Antibody variants against a muconolactone isomerase domain-containing protein

Alanine is the signature residue of this site, recurring along one helix of the target, a muconolactone isomerase domain-containing protein from Pseudomonadota. With only a methyl group for a side chain, it leaves the surface low, nonpolar and close to the backbone. Every structure and binding effect below was computed by a predictive model, and none was measured.

Target sequence: MQVLLHAHLRKPDRMSNQEFFGAWKQESAAVAAGVAAGVIQKVWKVPGRYEVIAIVEVESVEQIDALTHSLPLFKLGYDFMCDFQWTLLGSYEEWSQRLEVLAGE

Starting antibody Fv: VH: EVQLVQSGAEVKKPGSSVKVSCKASGGNVILPYSSWVRQAPGQGLEWMGGIFPVFDMINYAQKFQGRVTITADESTSTAYMELSSLRSEDTAVYYCARLIVSFEEPPQWHFSWGQGTLVTVSS VL: NFMLTQPHSVSESPGKTVTISCTRSSGSIGNNDVYWYQQRPGSAPTTVIYRDDKRPSGVPDRFSGSIDSSSNSASLTISGLKTEDEADYYCQSTDGSRLPLVFGGGTKLTVL

Predicted complex (target, then binder):
Amino acid sequence: MQVLLHAHLRKPDRMSNQEFFGAWKQESAAVAAGVAAGVIQKVWKVPGRYEVIAIVEVESVEQIDALTHSLPLFKLGYDFMCDFQWTLLGSYEEWSQRLEVLAGE
Amino acid sequence: EVQLVQSGAEVKKPGSSVKVSCKASGGNVILPYSSWVRQAPGQGLEWMGGIFPVFDMINYAQKFQGRVTITADESTSTAYMELSSLRSEDTAVYYCARLIVSFEEPPQWHFSWGQGTLVTVSS
Amino acid sequence: NFMLTQPHSVSESPGKTVTISCTRSSGSIGNNDVYWYQQRPGSAPTTVIYRDDKRPSGVPDRFSGSIDSSSNSASLTISGLKTEDEADYYCQSTDGSRLPLVFGGGTKLTVL
């Protein structure tokens, strides 16, 4: 099933750029692996903000937590600066097919 | 510059096993995914399996399930592939293809390939 | 599962442009990134295109990649052909379900 990830990072005031972006470099390598394997179908950095949008393929809801906890930011204990929002995505083509029934056909 | 150096060519008898190594050296890079691909003489590229150490995930192509074992040693930056119960049709060049993530200019995010390891299976 | 289909061979003269197609049998080509590899005789493959249309450092800009959703295919385009471009070319993609990296059958490019 496809899910949308919208990831927000809040850089703490006392954290150096070296630490903050160093942690993000490790996260980016995990993202690269996910893309290469097709688990991450597409990924974008939001310009001007510390935000990432991704389309992710998972087999179950439980895999969302498993993937999240395996990410370097979480393993390194930087989860306190992460706000990850996951949204289930359905097929629009399947929805379009159901519109005939819902419209009273 | 990252270089992937594989172990040397091997001649094996049917029914034996072979273990091929792929060591990464040089460069300021992260290697988050390692894949093994073989090429029989005159044939195309055939994926055997891959390992994601960060996610503790290992996947094998169905054709090799039960005969192939892929491992990684992060402390030495070395990936391994072991193929057991060798047959003559396993004669091929075996490549490691490892995803390179570099943040130097220019940044790189693509597969690099080892030089290949010829495994000859003969009676 | 899916297949990637490439022409068996293509040929063209030096200085001309060639396009090598890579057609996906099931699932959308646009859902997963496409990679292209060059393999000269006796050598290991090298990446010439990654993530559909990007070139690694050191790959000439006469190599370009593209996606055509209407034909469910990817293309490698090589302009200004040189004799050194004579090689086998492979496309590669995945379906995101447990990491099967799928290679096309390969295309032999001859530069005449």

Numbering is sequential along each chain. Antibody residues are marked heavy or light, and the rest are the target's. At the start, the heavy CDR loops covered the helix from Lys25 to Ala37 and reached Ser70, Leu71 and Lys75, while CDR-L3 met Ala37 and Glu59. Each mutant was made from and compared with the baseline, meaning the best design up to that point.

Heavy P32W was predicted to impair binding. The CDR-H1 proline had rested against Ala29 and Ala33, and the mutant could not be placed reliably on the target. Tryptophan was probably too bulky for such a close approach.

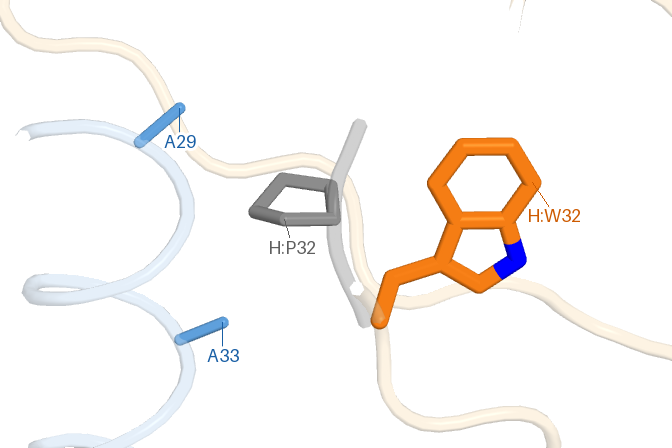
Heavy P32W beside target Ala29 and Ala33, with the old side chain gray, the new one orange and the target's residues blue. Throughout, dashed lines are the polar contacts of just the one model drawn; the text goes by what most predictions agree on, which may be fewer bonds.

Heavy Y33M came out ahead in the prediction and became the baseline. This CDR-H1 side chain traded contact with Ala33 for Ala36 and Ala37, suggesting that flexible, nonpolar methionine reached the end of the helix more easily in this background.

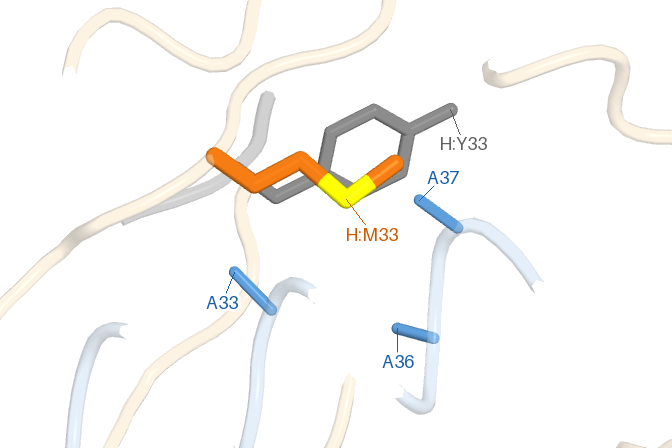
Heavy Y33M with target Ala33, Ala36 and Ala37.

With heavy F55S, heavy F103W and light D33L, computed binding went down sharply. Heavy Phe55 had covered Leu67, Ser70 and Leu71, heavy Phe103 had lain against Lys25 and Ser28, and light Asp33 had grazed Val35. No dependable pose emerged. Taking a ring off the leucines was a plausible cost, but the mutations were not separated.

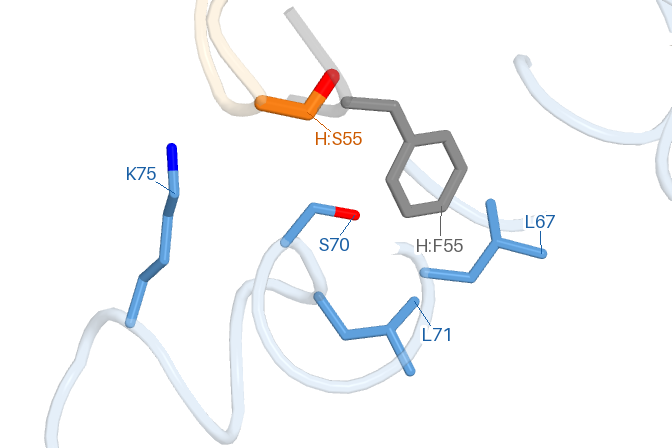
Heavy F55S near target Leu67, Ser70, Leu71 and Lys75.

Heavy F52L, F55V and V101Y left computed binding about level, so the baseline stood. In CDR-H2, heavy Leu52 kept Ala33 and Ala37 but lost Gly34, and heavy Val55 lost Leu67. In CDR-H3, heavy Tyr101 kept Ala29, added Ala32 and hydrogen-bonded to Ser28, which heavy Phe103 gave up. Gains and losses may have cancelled.

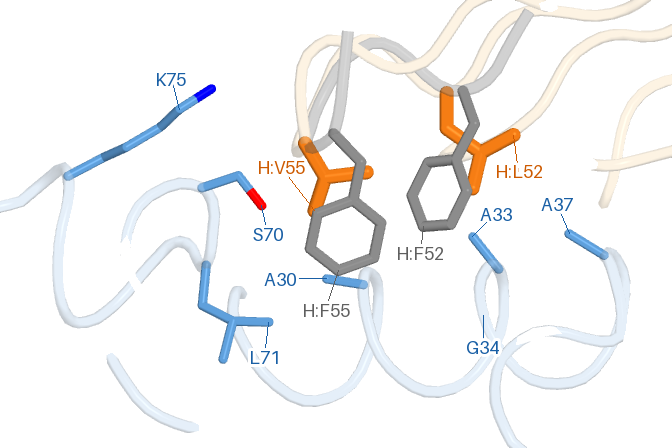
Heavy F55V and F52L among target Ala33, Gly34, Ala37, Ser70 and Leu71.

The mutant with heavy I30D, heavy L99I and light Y35W was a poorer predicted binder. Heavy Asp30 let go of Ala29 and heavy Ile99 of Ala33, although light Trp35 sat more firmly on Ala36. Heavy Pro32 also lost its alanine contacts, and heavy Val54 its backbone hydrogen bond to Lys75. A charge facing methyl groups may have contributed to this loosening.

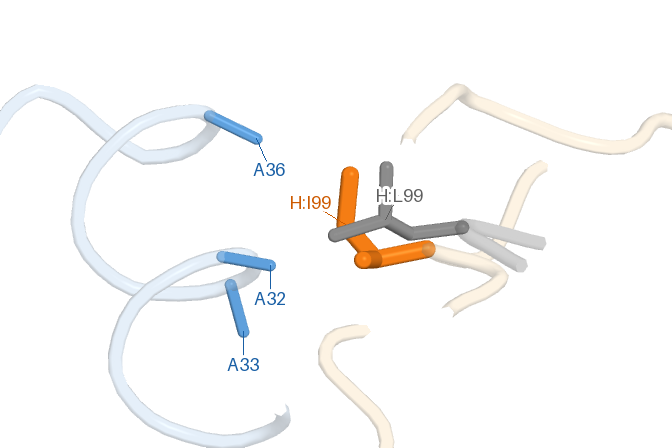
Heavy L99I with target Ala32, Ala33 and Ala36.

Light T94V with G96S made little difference to predicted binding and was not kept. In CDR-L3, light Val94 added Ala37 to the threonine's Gly38 contact. Light Ser96 met Glu57, whereas the glycine had only skimmed Ala37 and Gly38.

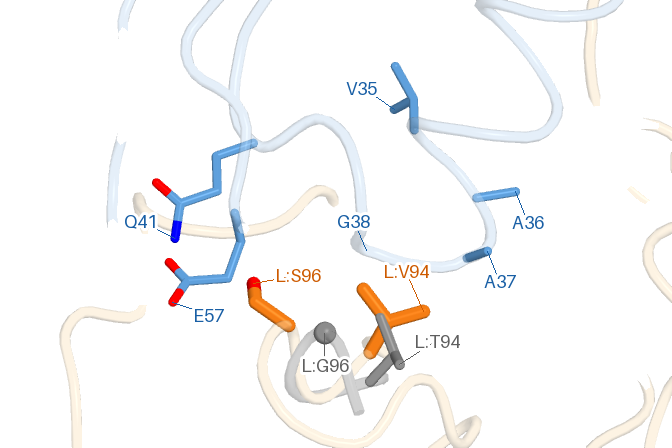
Light T94V and G96S near target Ala37, Gly38, Gln41 and Glu57.

Heavy P32V, heavy M33I and light R98A came out far behind in the prediction. The two heavy residues had covered Ala29, Ala33, Ala36 and Ala37, and light Arg98 had formed a salt bridge with Glu59. Alanine cannot make that bridge, and branched side chains may have distorted CDR-H1, but the pose was too uncertain to tell.

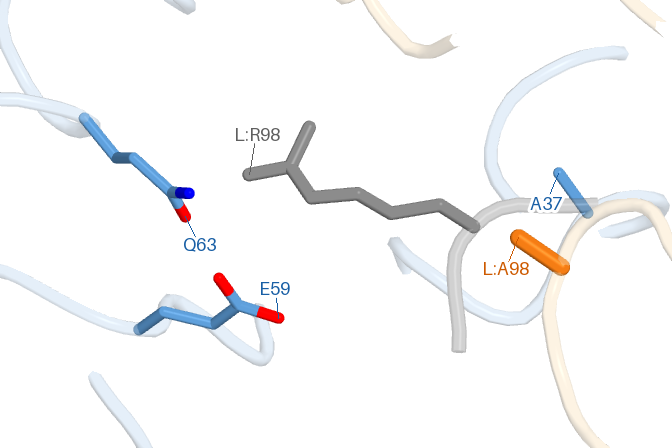
Light R98A with target Ala37, Glu59 and Gln63.

Heavy I30F was roughly neutral in the prediction and was set aside. The ring kept the isoleucine's Ala29 contact and added Lys25 and Gln26, so covering more of this polar edge apparently earned little.

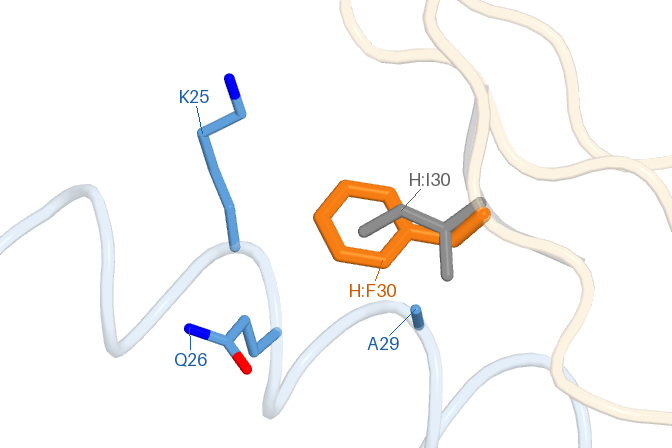
Heavy I30F beside target Lys25, Gln26 and Ala29.

Heavy F52I with light L99R was predicted to improve binding greatly, and both entered the baseline. Heavy Ile52 held only Ala33, where phenylalanine had also covered Gly34 and Ala37. Light Arg99 lost the leucine's Ala37 contact and found no stable partner, while light Pro100 now met Ala37. These contacts did not explain so large a gain, or show which mutation supplied it.

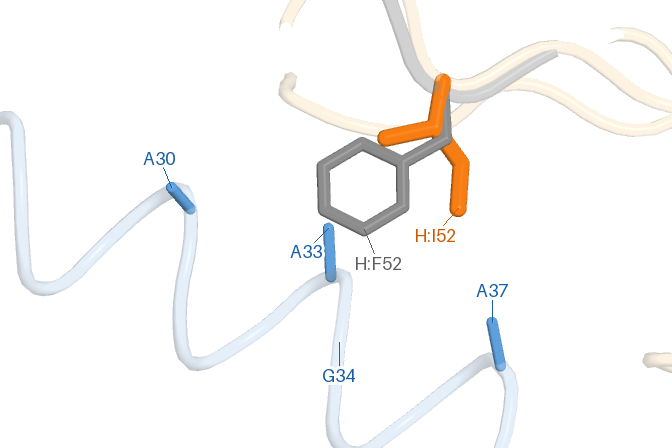
Heavy F52I with target Ala30, Ala33, Gly34 and Ala37.

Computed binding hardly moved with light G96S alone, and glycine stayed. The serine merely brushed Gly38, much as glycine had brushed Ala37 and Gly38.

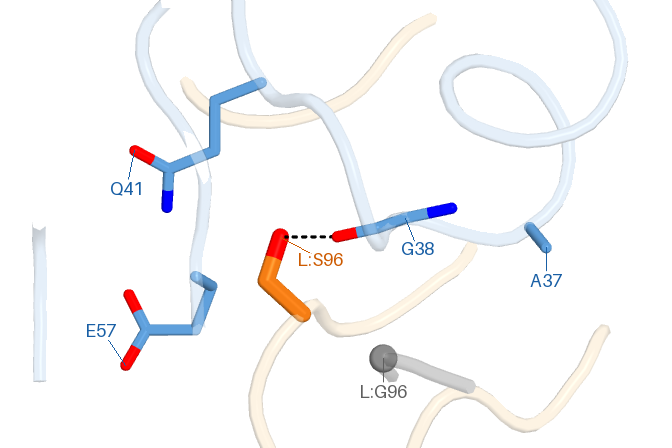
Light G96S near target Ala37, Gly38, Gln41 and Glu57.

Heavy I30N, heavy W109M and light R98Q sent computed binding down. Heavy Asn30 kept only a faint contact with Ala29, and light Gln98 lost the Glu59 salt bridge. Heavy Met109 still lay on Ala32, as tryptophan had, and heavy Ile52 gained Ala37. As with aspartate earlier, a polar residue at heavy 30 may have suited Ala29 poorly.

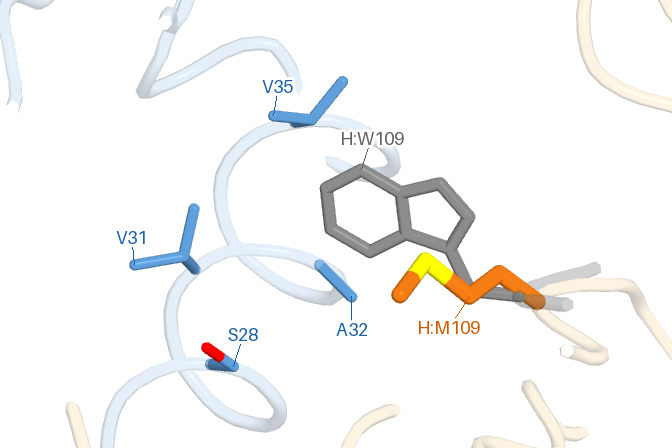
Heavy W109M with target Ser28, Val31, Ala32 and Val35.

Combining heavy M33Y with light T94V and G96S gave a better predicted binder, and all three were carried forward. The restored heavy Tyr33 added Ala33 to methionine's Ala36 and Ala37. Light Val94 replaced a hydrogen bond to the Ala37 backbone with nonpolar contact, and light Ser96, closer in than glycine, bonded to the Gly38 backbone and met Gln41. Light Arg99 now reached Val39 and the Glu57 backbone, and heavy Ile52 took over Ala37 from light Pro100. The Glu59 salt bridge and the contact of heavy Leu99 with Ala33 were lost. None of the three residues had shown an advantage before, so their value probably depended on their neighbors.

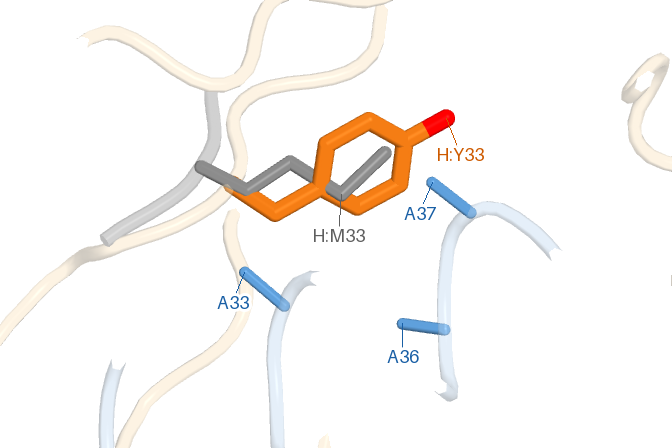
Heavy M33Y against target Ala33, Ala36 and Ala37.

Heavy F55Y, L99E and F111M were predicted to impair binding severely. Heavy Tyr55 hydrogen-bonded to the Ala30 backbone but lost Leu67, heavy Glu99 bonded to the Ala33 backbone but lost Ala36, and heavy Met111 scarcely reached Ala36, where the ring had rested. The new bonds probably could not repay the cost of removing water from polar groups.

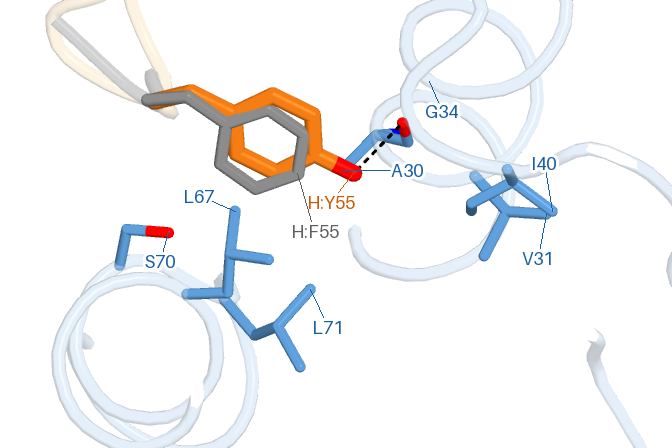
Heavy F55Y among target Ala30, Val31, Gly34, Leu67 and Leu71.

Heavy F55Y and F103L with light L101Y made a much poorer predicted binder. Heavy Tyr55 again exchanged Leu67 for the Ala30 bond, and heavy Leu103 kept Lys25 but not Ser28. Light Tyr101 turned a marginal Ala36 contact into packing and a hydrogen bond to its backbone, while heavy Tyr33 lost that alanine, perhaps through crowding.

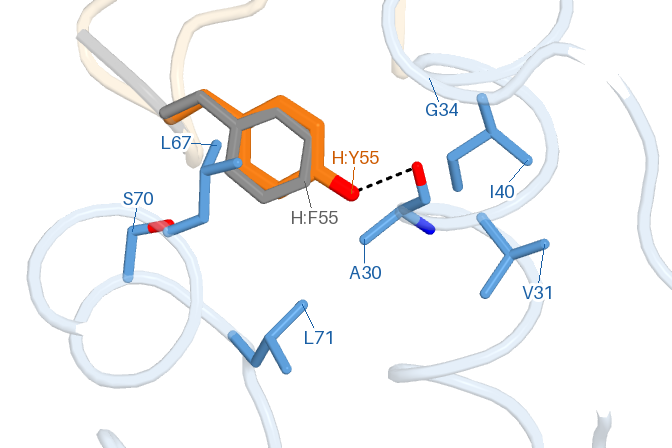
Heavy F55Y with target Ala30, Ile40, Leu67, Ser70 and Leu71.

Computed binding fell steeply with heavy I52V, heavy F103V and light S96G. Heavy Val52 lost Ala37, heavy Val103 lost Ser28, and light Gly96 lost Gln41 and the Gly38 hydrogen bond. Heavy Val54 gained Ala30 and light Arg99 formed a salt bridge with Glu59, apparently too little to offset three shortened residues.

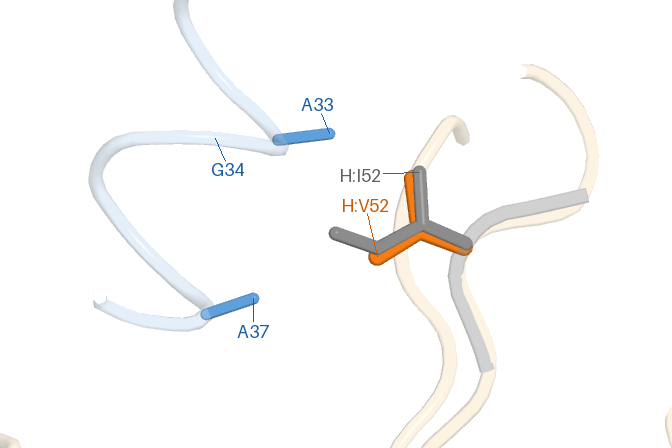
Heavy I52V beside target Ala33, Gly34 and Ala37.

Light G30Y came out about even in the prediction and was not adopted. The CDR-L1 backbone hydrogen-bonded to Lys42 with either residue, and laying a ring against that lysine added no evident benefit.

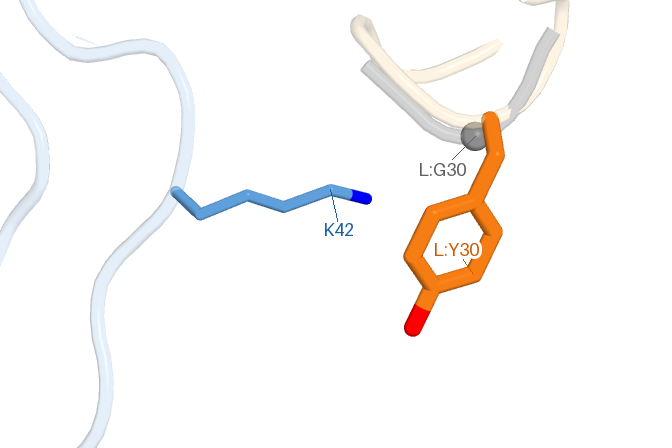
Light G30Y with target Lys42.

The best design overall carried heavy F52I and light T94V, G96S and L99R, with heavy 33 back at tyrosine. It was a far better predicted binder than the start, and its interface was modelled with confidence.

Final sequence: VH: EVQLVQSGAEVKKPGSSVKVSCKASGGNVILPYSSWVRQAPGQGLEWMGGIIPVFDMINYAQKFQGRVTITADESTSTAYMELSSLRSEDTAVYYCARLIVSFEEPPQWHFSWGQGTLVTVSS VL: NFMLTQPHSVSESPGKTVTISCTRSSGSIGNNDVYWYQQRPGSAPTTVIYRDDKRPSGVPDRFSGSIDSSSNSASLTISGLKTEDEADYYCQSVDSSRRPLVFGGGTKLTVL

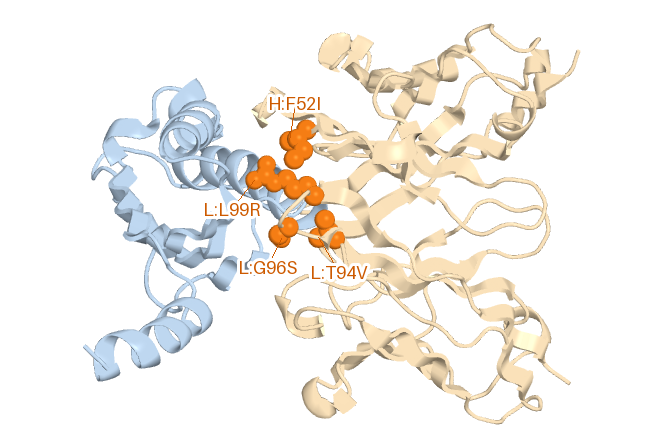
The whole final complex, with the target pale blue, the antibody pale orange and the side chains that differ from the start as orange spheres.

For this target, the predictions favored a largely nonpolar cover over the alanine helix: heavy Ile30, Pro32 and Val101 on Ala29, heavy Tyr33 and Ile52 on Ala33 and Ala37, and heavy Leu99, Trp109 and Phe111 around Ala32 and Ala36. Phenylalanine was favored at both flanks, heavy 55 against Leu67 and Leu71 and heavy 103 against Lys25 and Ser28, although one neutral combination tolerated valine at heavy 55. Polar contacts fitted best past the end of the helix, where, alongside nonpolar light Val94, light Ser96 and Arg99 bonded to the target backbone and light Asp33 paired with Lys42.

The predictions argued against bulk at heavy 32 and, with less certainty because the mutations came in groups, against replacing heavy Phe103 or putting polar or charged groups at heavy 30, 55 and 99. They favored close nonpolar fit over extra hydrogen bonds on the alanine face.